The target is a regulatory protein from Gammaproteobacteria, and the sequence used here may be one domain of it. Its binding site is a mostly helical surface that mixes basic, polar and nonpolar side chains.

Target sequence: MTLSNLLDLVGVPKVASLCGISQRAVYKWRKSNSLPRTEYTDETNYSVVLSEALNGEYSADFIKEIGKPIKN

Starting design, an 83-residue minibinder: SMRKRIVLRKLADEFIRFFKQQGQPQAAQATEQMLQILLDPDDDDDDLDEIGEEILKDNGVSPQTAATARRVFQIMKSTAKQL

Predicted complex (target, then binder):
């Protein structure tokens, strides 16, 4: 399971609506296969929102881990 | 701007109606999504054409319709730049 595949399970317009962000931002997450830096500083809770959108099938902790930016 | 939003909404509605009349609801749905992308606050991100292709793929737009839908996106994008 990748973040990109998880975003596709929810659907880009729905992710944007639920997270309160633009669809352009969601396409950027899909392209980078990662969540924004603010998720890892705990300024945002997108992983919780996405977990709830999928009825808890994937935990917020799991989503946060698969969305972690790849270093180098 | 308010004028940009009104003009683009009207233009998109014409293309959406066209695609629905042609039995291409996937392209109509893609056109609506493309409109929302163009109405986003100003961002100098230069990947709009890539996003447009992703929108066509996500909506399941047939290869036969994709060329027309691509042209529709270019018209909407060009119109947005003029406003």
């Amino acid at each position: 399971m990748t973040l990109s595949n998880l975003l596709d399970l929810v659907g880009v317009p729905k992710v944007a609506s639920l997270c309160g962000i633009s669809q352009r931002a969601v396409y950027k997450w899909r392209k980078s296969n990662s969540l924004p830096r603010t998720e890892y500083t705990d300024e945002t809770n997108y992983s919780v929102v996405l977990s709830e959108a999928l009825n808890g099938e994937y935990s917020a902790d799991f989503i946060k881990e698969i969305g972690k930016p790849i270093k180098n | 701007s308010m004028r940009k939003r009104i003009v683009l909404r009207k233009l998109a509605d014409e293309f959406i109606r066209f695609f629905k009349q042609q039995g291409q609801p996937q392209a109509a749905q893609a056109t609506e999504q493309m409109l929302q992308i163009l109405l986003d606050p100003d961002d100098d991100d230069d990947d709009l054409d890539e996003i447009g292709e992703e929108i066509l793929k996500d909506n399941g737009v047939s290869p036969q319709t994709a060329a027309t839908a691509r042209r529709v996106f270019q018209i909407m994008k060009s119109t947005a730049k003029q406003l």

The site centres on target S22, Q23, R24, Y27, K28, R30 and K31, with D8, V12 and P13 alongside. The binder meets it with helix 2, helix 3 and the acidic loop between them. All structures and effects on binding are estimates from a structure prediction model, and none is a measurement. Each variant is built from and compared with the incumbent, the best design so far, and edits always refer to binder positions.

With I37->T, predicted affinity is lower. In the starting design, I37 on helix 2 packs against target Q23, R24 and Y27, whereas the variant cannot be placed on the target with confidence. Threonine keeps the branched shape but is smaller and more polar, so it probably covers this patch less well.

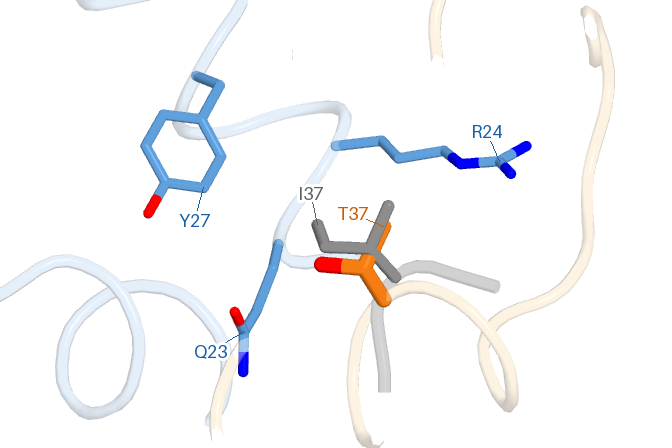
The I37->T edit beside target Q23, R24 and Y27, with the old side chain in gray, the new one in orange and target residues in blue. The close-ups each come from a single predicted structure, whose polar contacts are dashed; a bond that most other predictions lack is treated as absent in the text.

The I37->L variant ranks worse than the incumbent, and its binding geometry is uncertain. Leucine matches isoleucine in size and hydrophobicity but branches one carbon farther from the backbone. Together with the threonine result, this suggests that packing against target Q23, R24 and Y27 depends on both shape and nonpolar bulk.

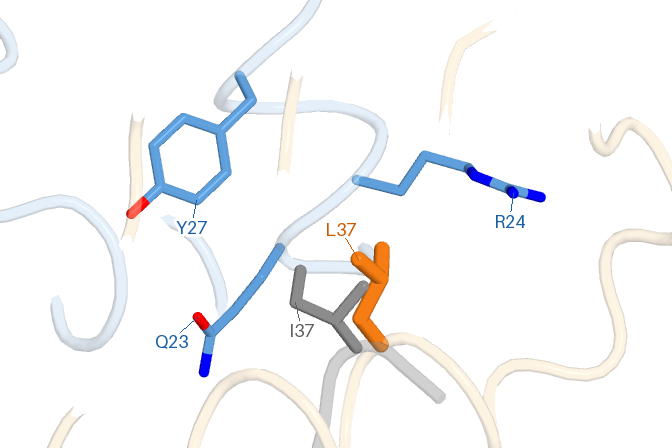
The I37->L edit with target Q23, R24 and Y27.

Q33->F is expected to give a much weaker binder. Q33, on helix 2, hydrogen-bonds to target Q23 and Y27, which a phenyl ring cannot do. No reliable complex emerges for the variant, plausibly because those bonds help to position the helix.

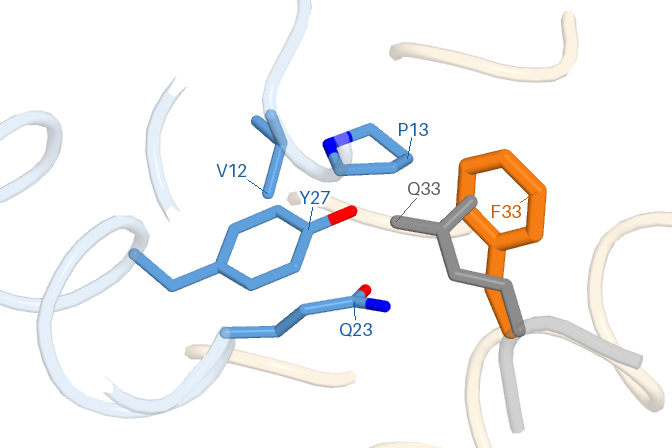
The Q33->F edit near target V12, P13, Q23 and Y27.

Computed binding goes down sharply with I51->R. I51 on helix 3 rests against target Y27, and with arginine the model finds no convincing arrangement. The edit probably spoils a nonpolar contact while bringing positive charge toward an already basic surface.

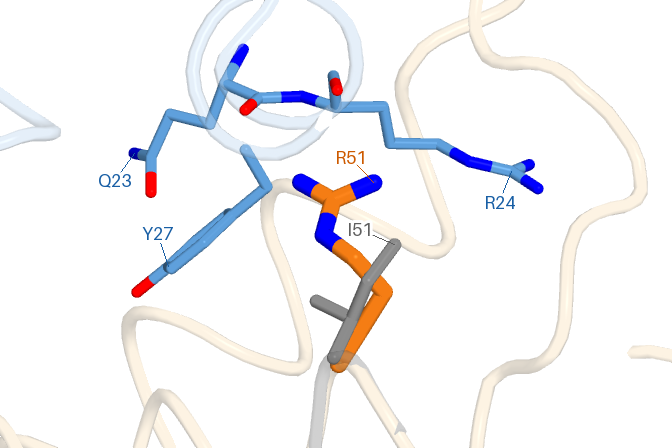
The I51->R variant laid onto the earlier design's pose, with target Q23, R24 and Y27.

Q33->H is computed to be strongly unfavorable, and it leaves the binder's placement unresolved. Histidine can form hydrogen bonds, but its rigid ring presumably cannot reach target Q23 and Y27 as the flexible glutamine does. Polarity alone seems insufficient here.

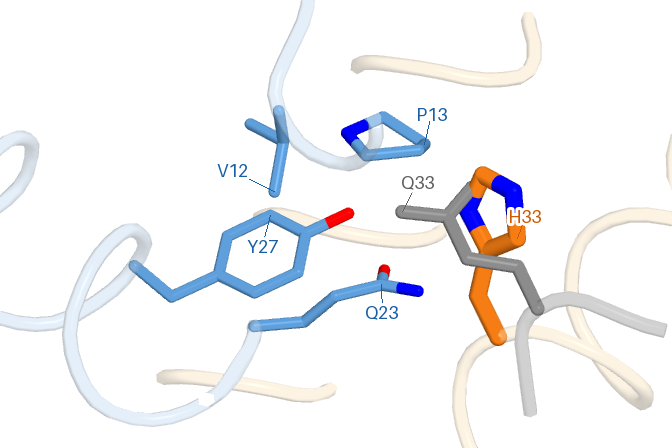
The Q33->H edit and target V12, P13, Q23 and Y27.

With E54->N, predicted affinity is higher, and the variant becomes the incumbent. E54 on helix 3 packs against target Y27 and forms a salt bridge with R30, while asparagine keeps the packing and gives up the bridge. These contacts do not explain the gain. One possibility is that a shorter, neutral, polar side chain sits more comfortably between the binder's acidic E50 and D58.

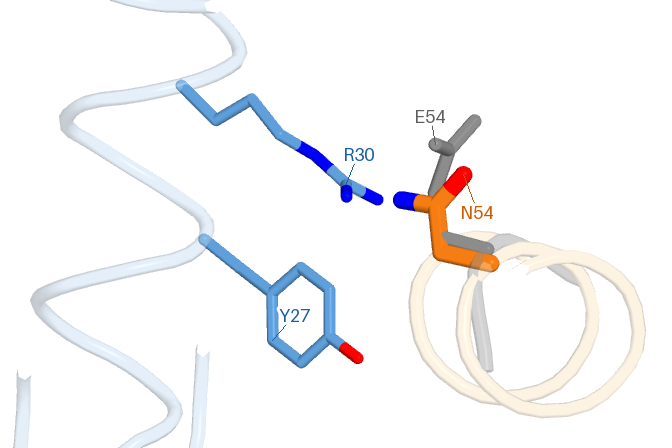
The E54->N edit beside target Y27 and R30.

The D42->N variant ranks worse. In the incumbent, loop residue D42 makes a backbone hydrogen bond to target R24 and a salt bridge with K28. Asparagine retains the hydrogen bond and packs against R24, but the new packing apparently does not make up for the lost charge pair.

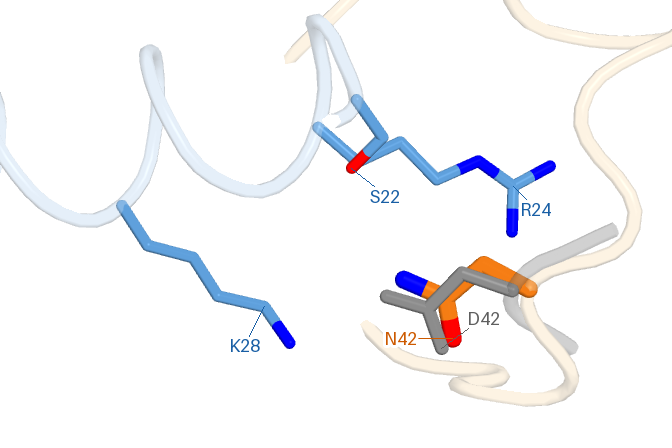
The D42->N edit with target S22, R24 and K28.

Computed binding goes down with D58->Y. D58 on helix 3 lies close to the like charge of target D8, but it also hydrogen-bonds to Y27 and pairs with R30. Tyrosine instead packs against target G11 and P13, and other contacts shift. Binder E50 leaves target K31 for R30, and Q33 loses its hydrogen bond to Y27, while binder D46 gains a salt bridge with R24 and N54 a hydrogen bond to D8. The original polar network seems to be worth more than these gains and the relief of repulsion.

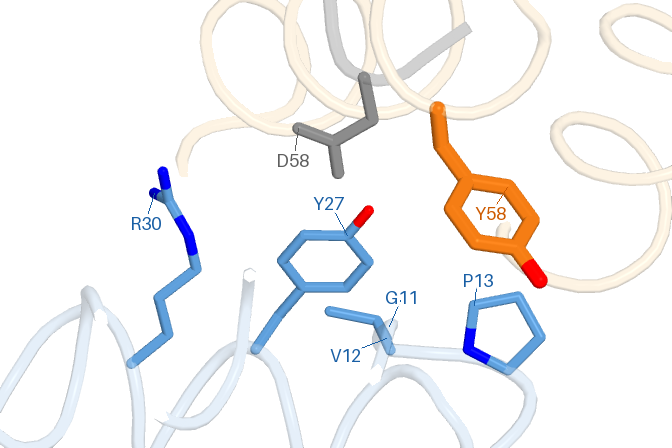
The D58->Y edit among target G11, V12, P13, Y27 and R30.

N54->V ranks far worse. Asparagine lies against target Y27, whereas the valine variant has no dependable docking arrangement. Since both residues are neutral, removing charge cannot be all that matters at position 54. Valine may suffer from its lack of a polar group, or from branching next to the helix backbone.

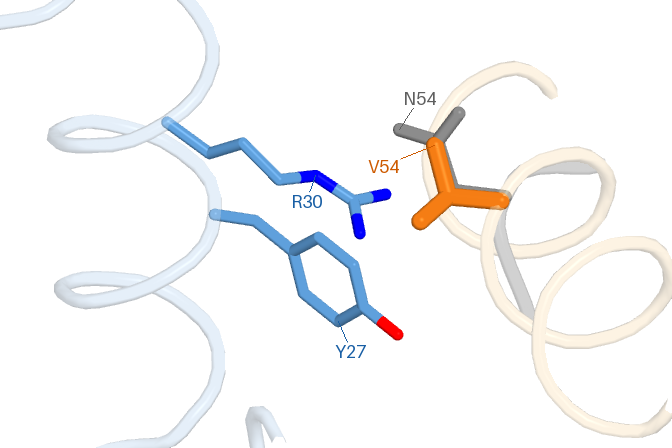
The N54->V variant laid onto the earlier design's pose, with target Y27 and R30.

For Q33->A, predicted affinity is much lower. In this incumbent, Q33 packs against target P13 as well as hydrogen-bonding to Q23 and Y27, and with alanine the complex is poorly defined. A methyl group is unlikely to clash, so the loss probably reflects what glutamine itself contributes.

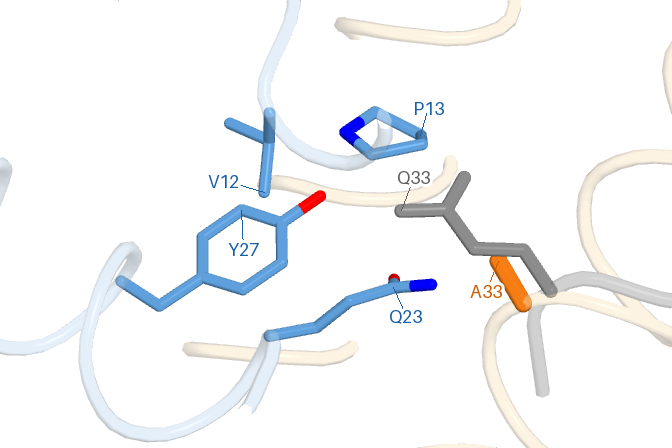
The Q33->A edit near target V12, P13, Q23 and Y27.

Q33->F, now in the N54 background, is again computed to be strongly unfavorable. The binder once more lacks a trustworthy position. Whatever packing the ring might offer target P13, it appears unable to replace the hydrogen bonds to Q23 and Y27.

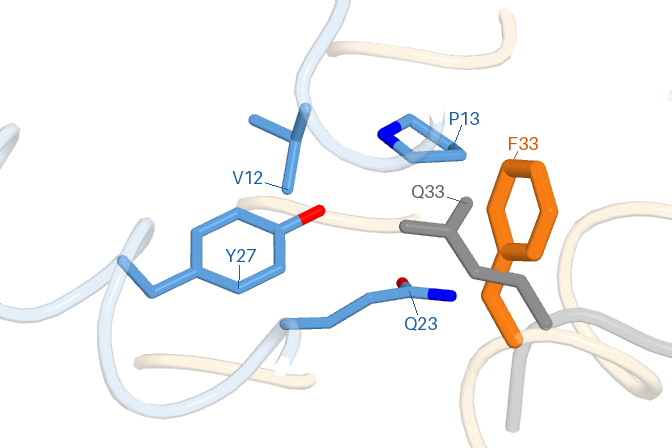
The Q33->F edit in the N54 background, with target V12, P13, Q23 and Y27.

The D43->N variant is expected to be a far weaker binder. Loop residue D43 only grazes target R24 in the incumbent, yet with asparagine no credible binding mode is found. So slight a contact does not account for the loss. D43 pairs with target K28 in the starting design, so its charge may matter, or it may help shape the loop.

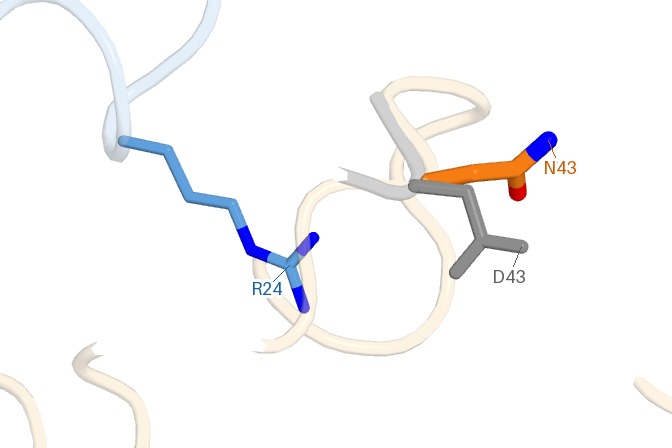
The D43->N edit beside target R24.

E50->Q lowers predicted affinity. E50 on helix 3 packs against target K31 and forms a salt bridge with it, whereas glutamine makes no lasting contact with the target. Binder D40 also loses its hydrogen bond to target S22. Because the two side chains are nearly the same size, charge is probably what holds the lysine.

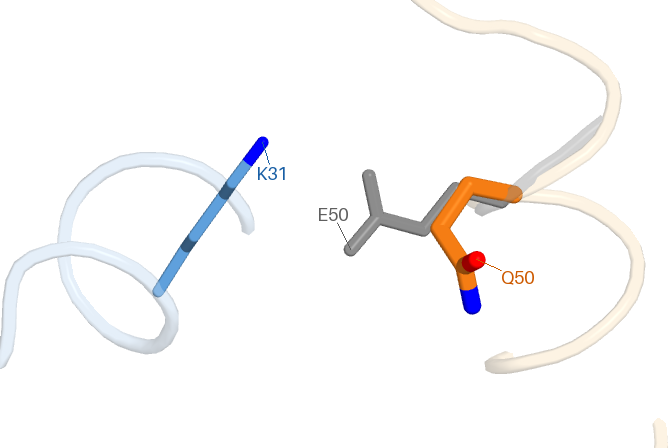
The E50->Q edit with target K31.

With I55->L, computed binding falls steeply. I55 on helix 3 packs against target Y27, and the leucine variant cannot be docked with any certainty. As at position 37, moving the branch point is poorly tolerated, which suggests a close steric fit around the tyrosine.

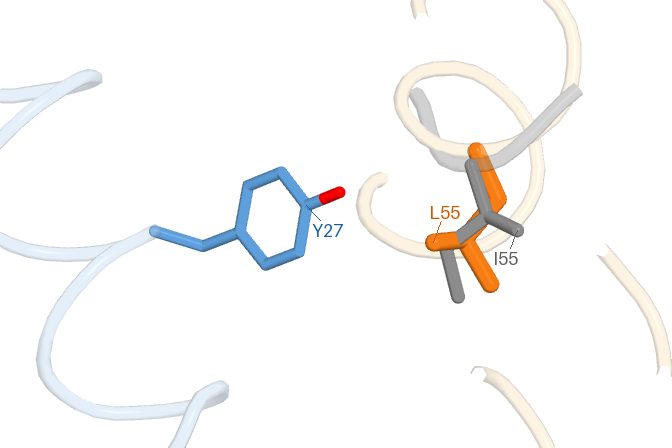
The I55->L edit next to target Y27.

Q33->M ranks far worse, and the variant's orientation on the target is in doubt. Methionine resembles glutamine in length and flexibility and might pack against target P13, but it has no amide for Q23 and Y27. Every replacement tried here points to a need for both glutamine's reach and its hydrogen bonding.

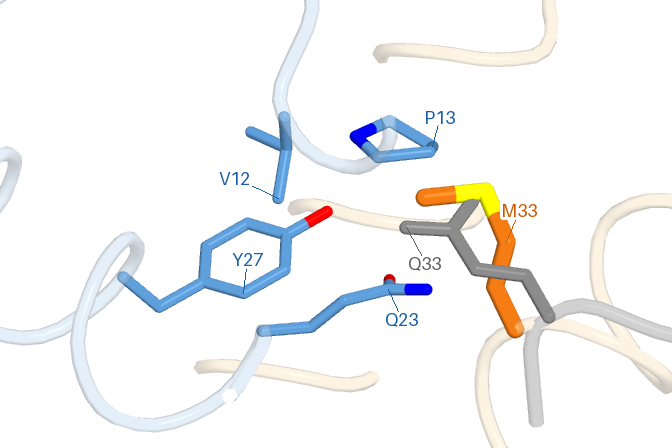
The Q33->M edit and target V12, P13, Q23 and Y27.

D43->E is computed to be unfavorable. Both acids make only marginal contact with target R24, so the contacts offer no explanation. The penalty is smaller than with asparagine, consistent with charge mattering most and the shorter side chain also being preferred.

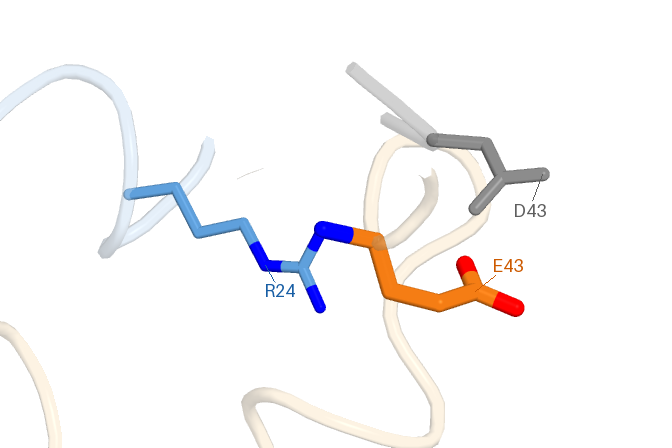
The D43->E edit beside target R24.

With D40->E, predicted affinity is much higher, and this variant becomes the incumbent. D40, in the loop, hydrogen-bonds to target S22 and packs against S22 and R24. Glutamate gives up that hydrogen bond but extends the packing to Q23, hydrogen-bonds to the backbone of Q23 and R24, and forms a salt bridge with R24. Binder D42 and D46 also gain salt bridges with R24. The extra methylene probably lets the carboxylate reach backbone NH groups at the start of the target helix, a favorable place for negative charge.

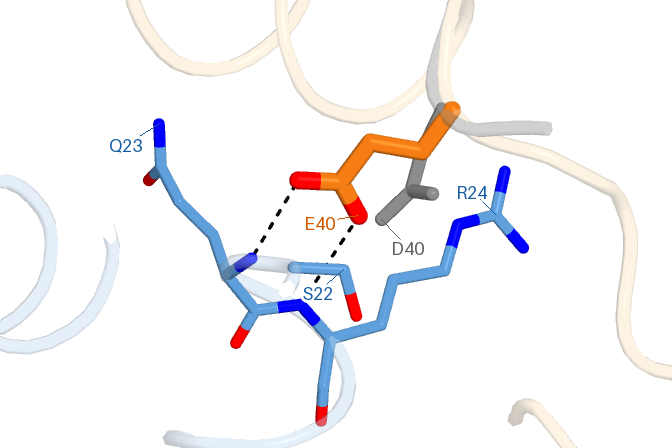
The D40->E edit with target S22, Q23 and R24.

V72->A leaves computed binding essentially unchanged, and the incumbent stays. Position 72 is on helix 4, where neither valine nor alanine makes sustained contact with the target. A hydrogen bond from binder N54 to target R30, present in the incumbent, disappears without evident cost.

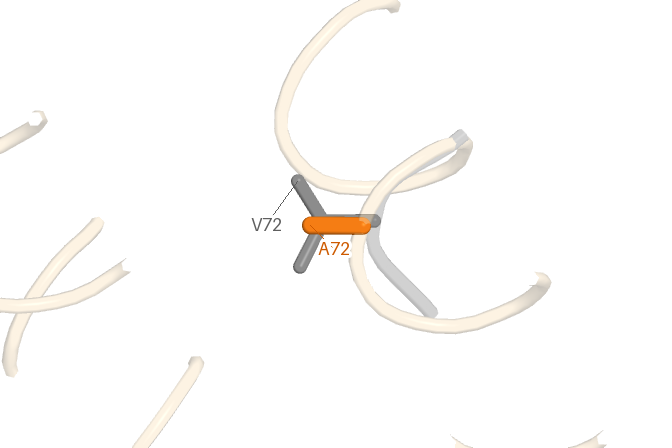
The V72->A edit, with no target residue close enough to be drawn.

The best design overall carries D40->E/E54->N. It ranks far better than the start, and its interface is predicted with confidence.

Final design: SMRKRIVLRKLADEFIRFFKQQGQPQAAQATEQMLQILLEPDDDDDDLDEIGENILKDNGVSPQTAATARRVFQIMKSTAKQL

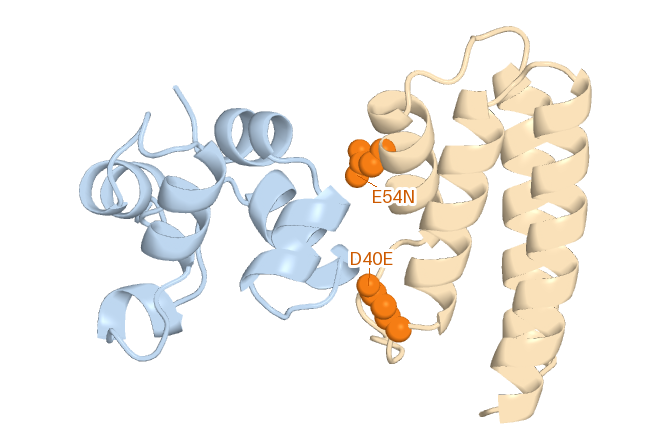
The final complex, with the target in pale blue, the binder in pale orange and side chains that differ from the start as orange spheres.

Against this target, the predictions favor a closely fitted nonpolar patch around Y27, bordered by polar and acidic groups. Binder I37, I51 and I55 supply the packing, and Q33 supplies an amide that reaches target Q23 and Y27. In the loop, binder position 40 favors glutamate, long enough to engage both the backbone and side chain of target R24, while aspartates at 42, 43 and 46 meet R24 and K28. On helix 3, binder E50 pairs with target K31 and D58 with R30, and position 54 does best with the small, neutral, polar asparagine.

The predictions argue against replacing Q33 or the interface isoleucines, even with leucine at 37 or 55. They also disfavor neutralizing binder D42, D43 or E50, lengthening D43, and placing valine at 54 or tyrosine at 58. Charge pairing is best judged position by position, since the design is computed to gain both from adding a salt bridge at 40 and from an edit that gives one up at 54.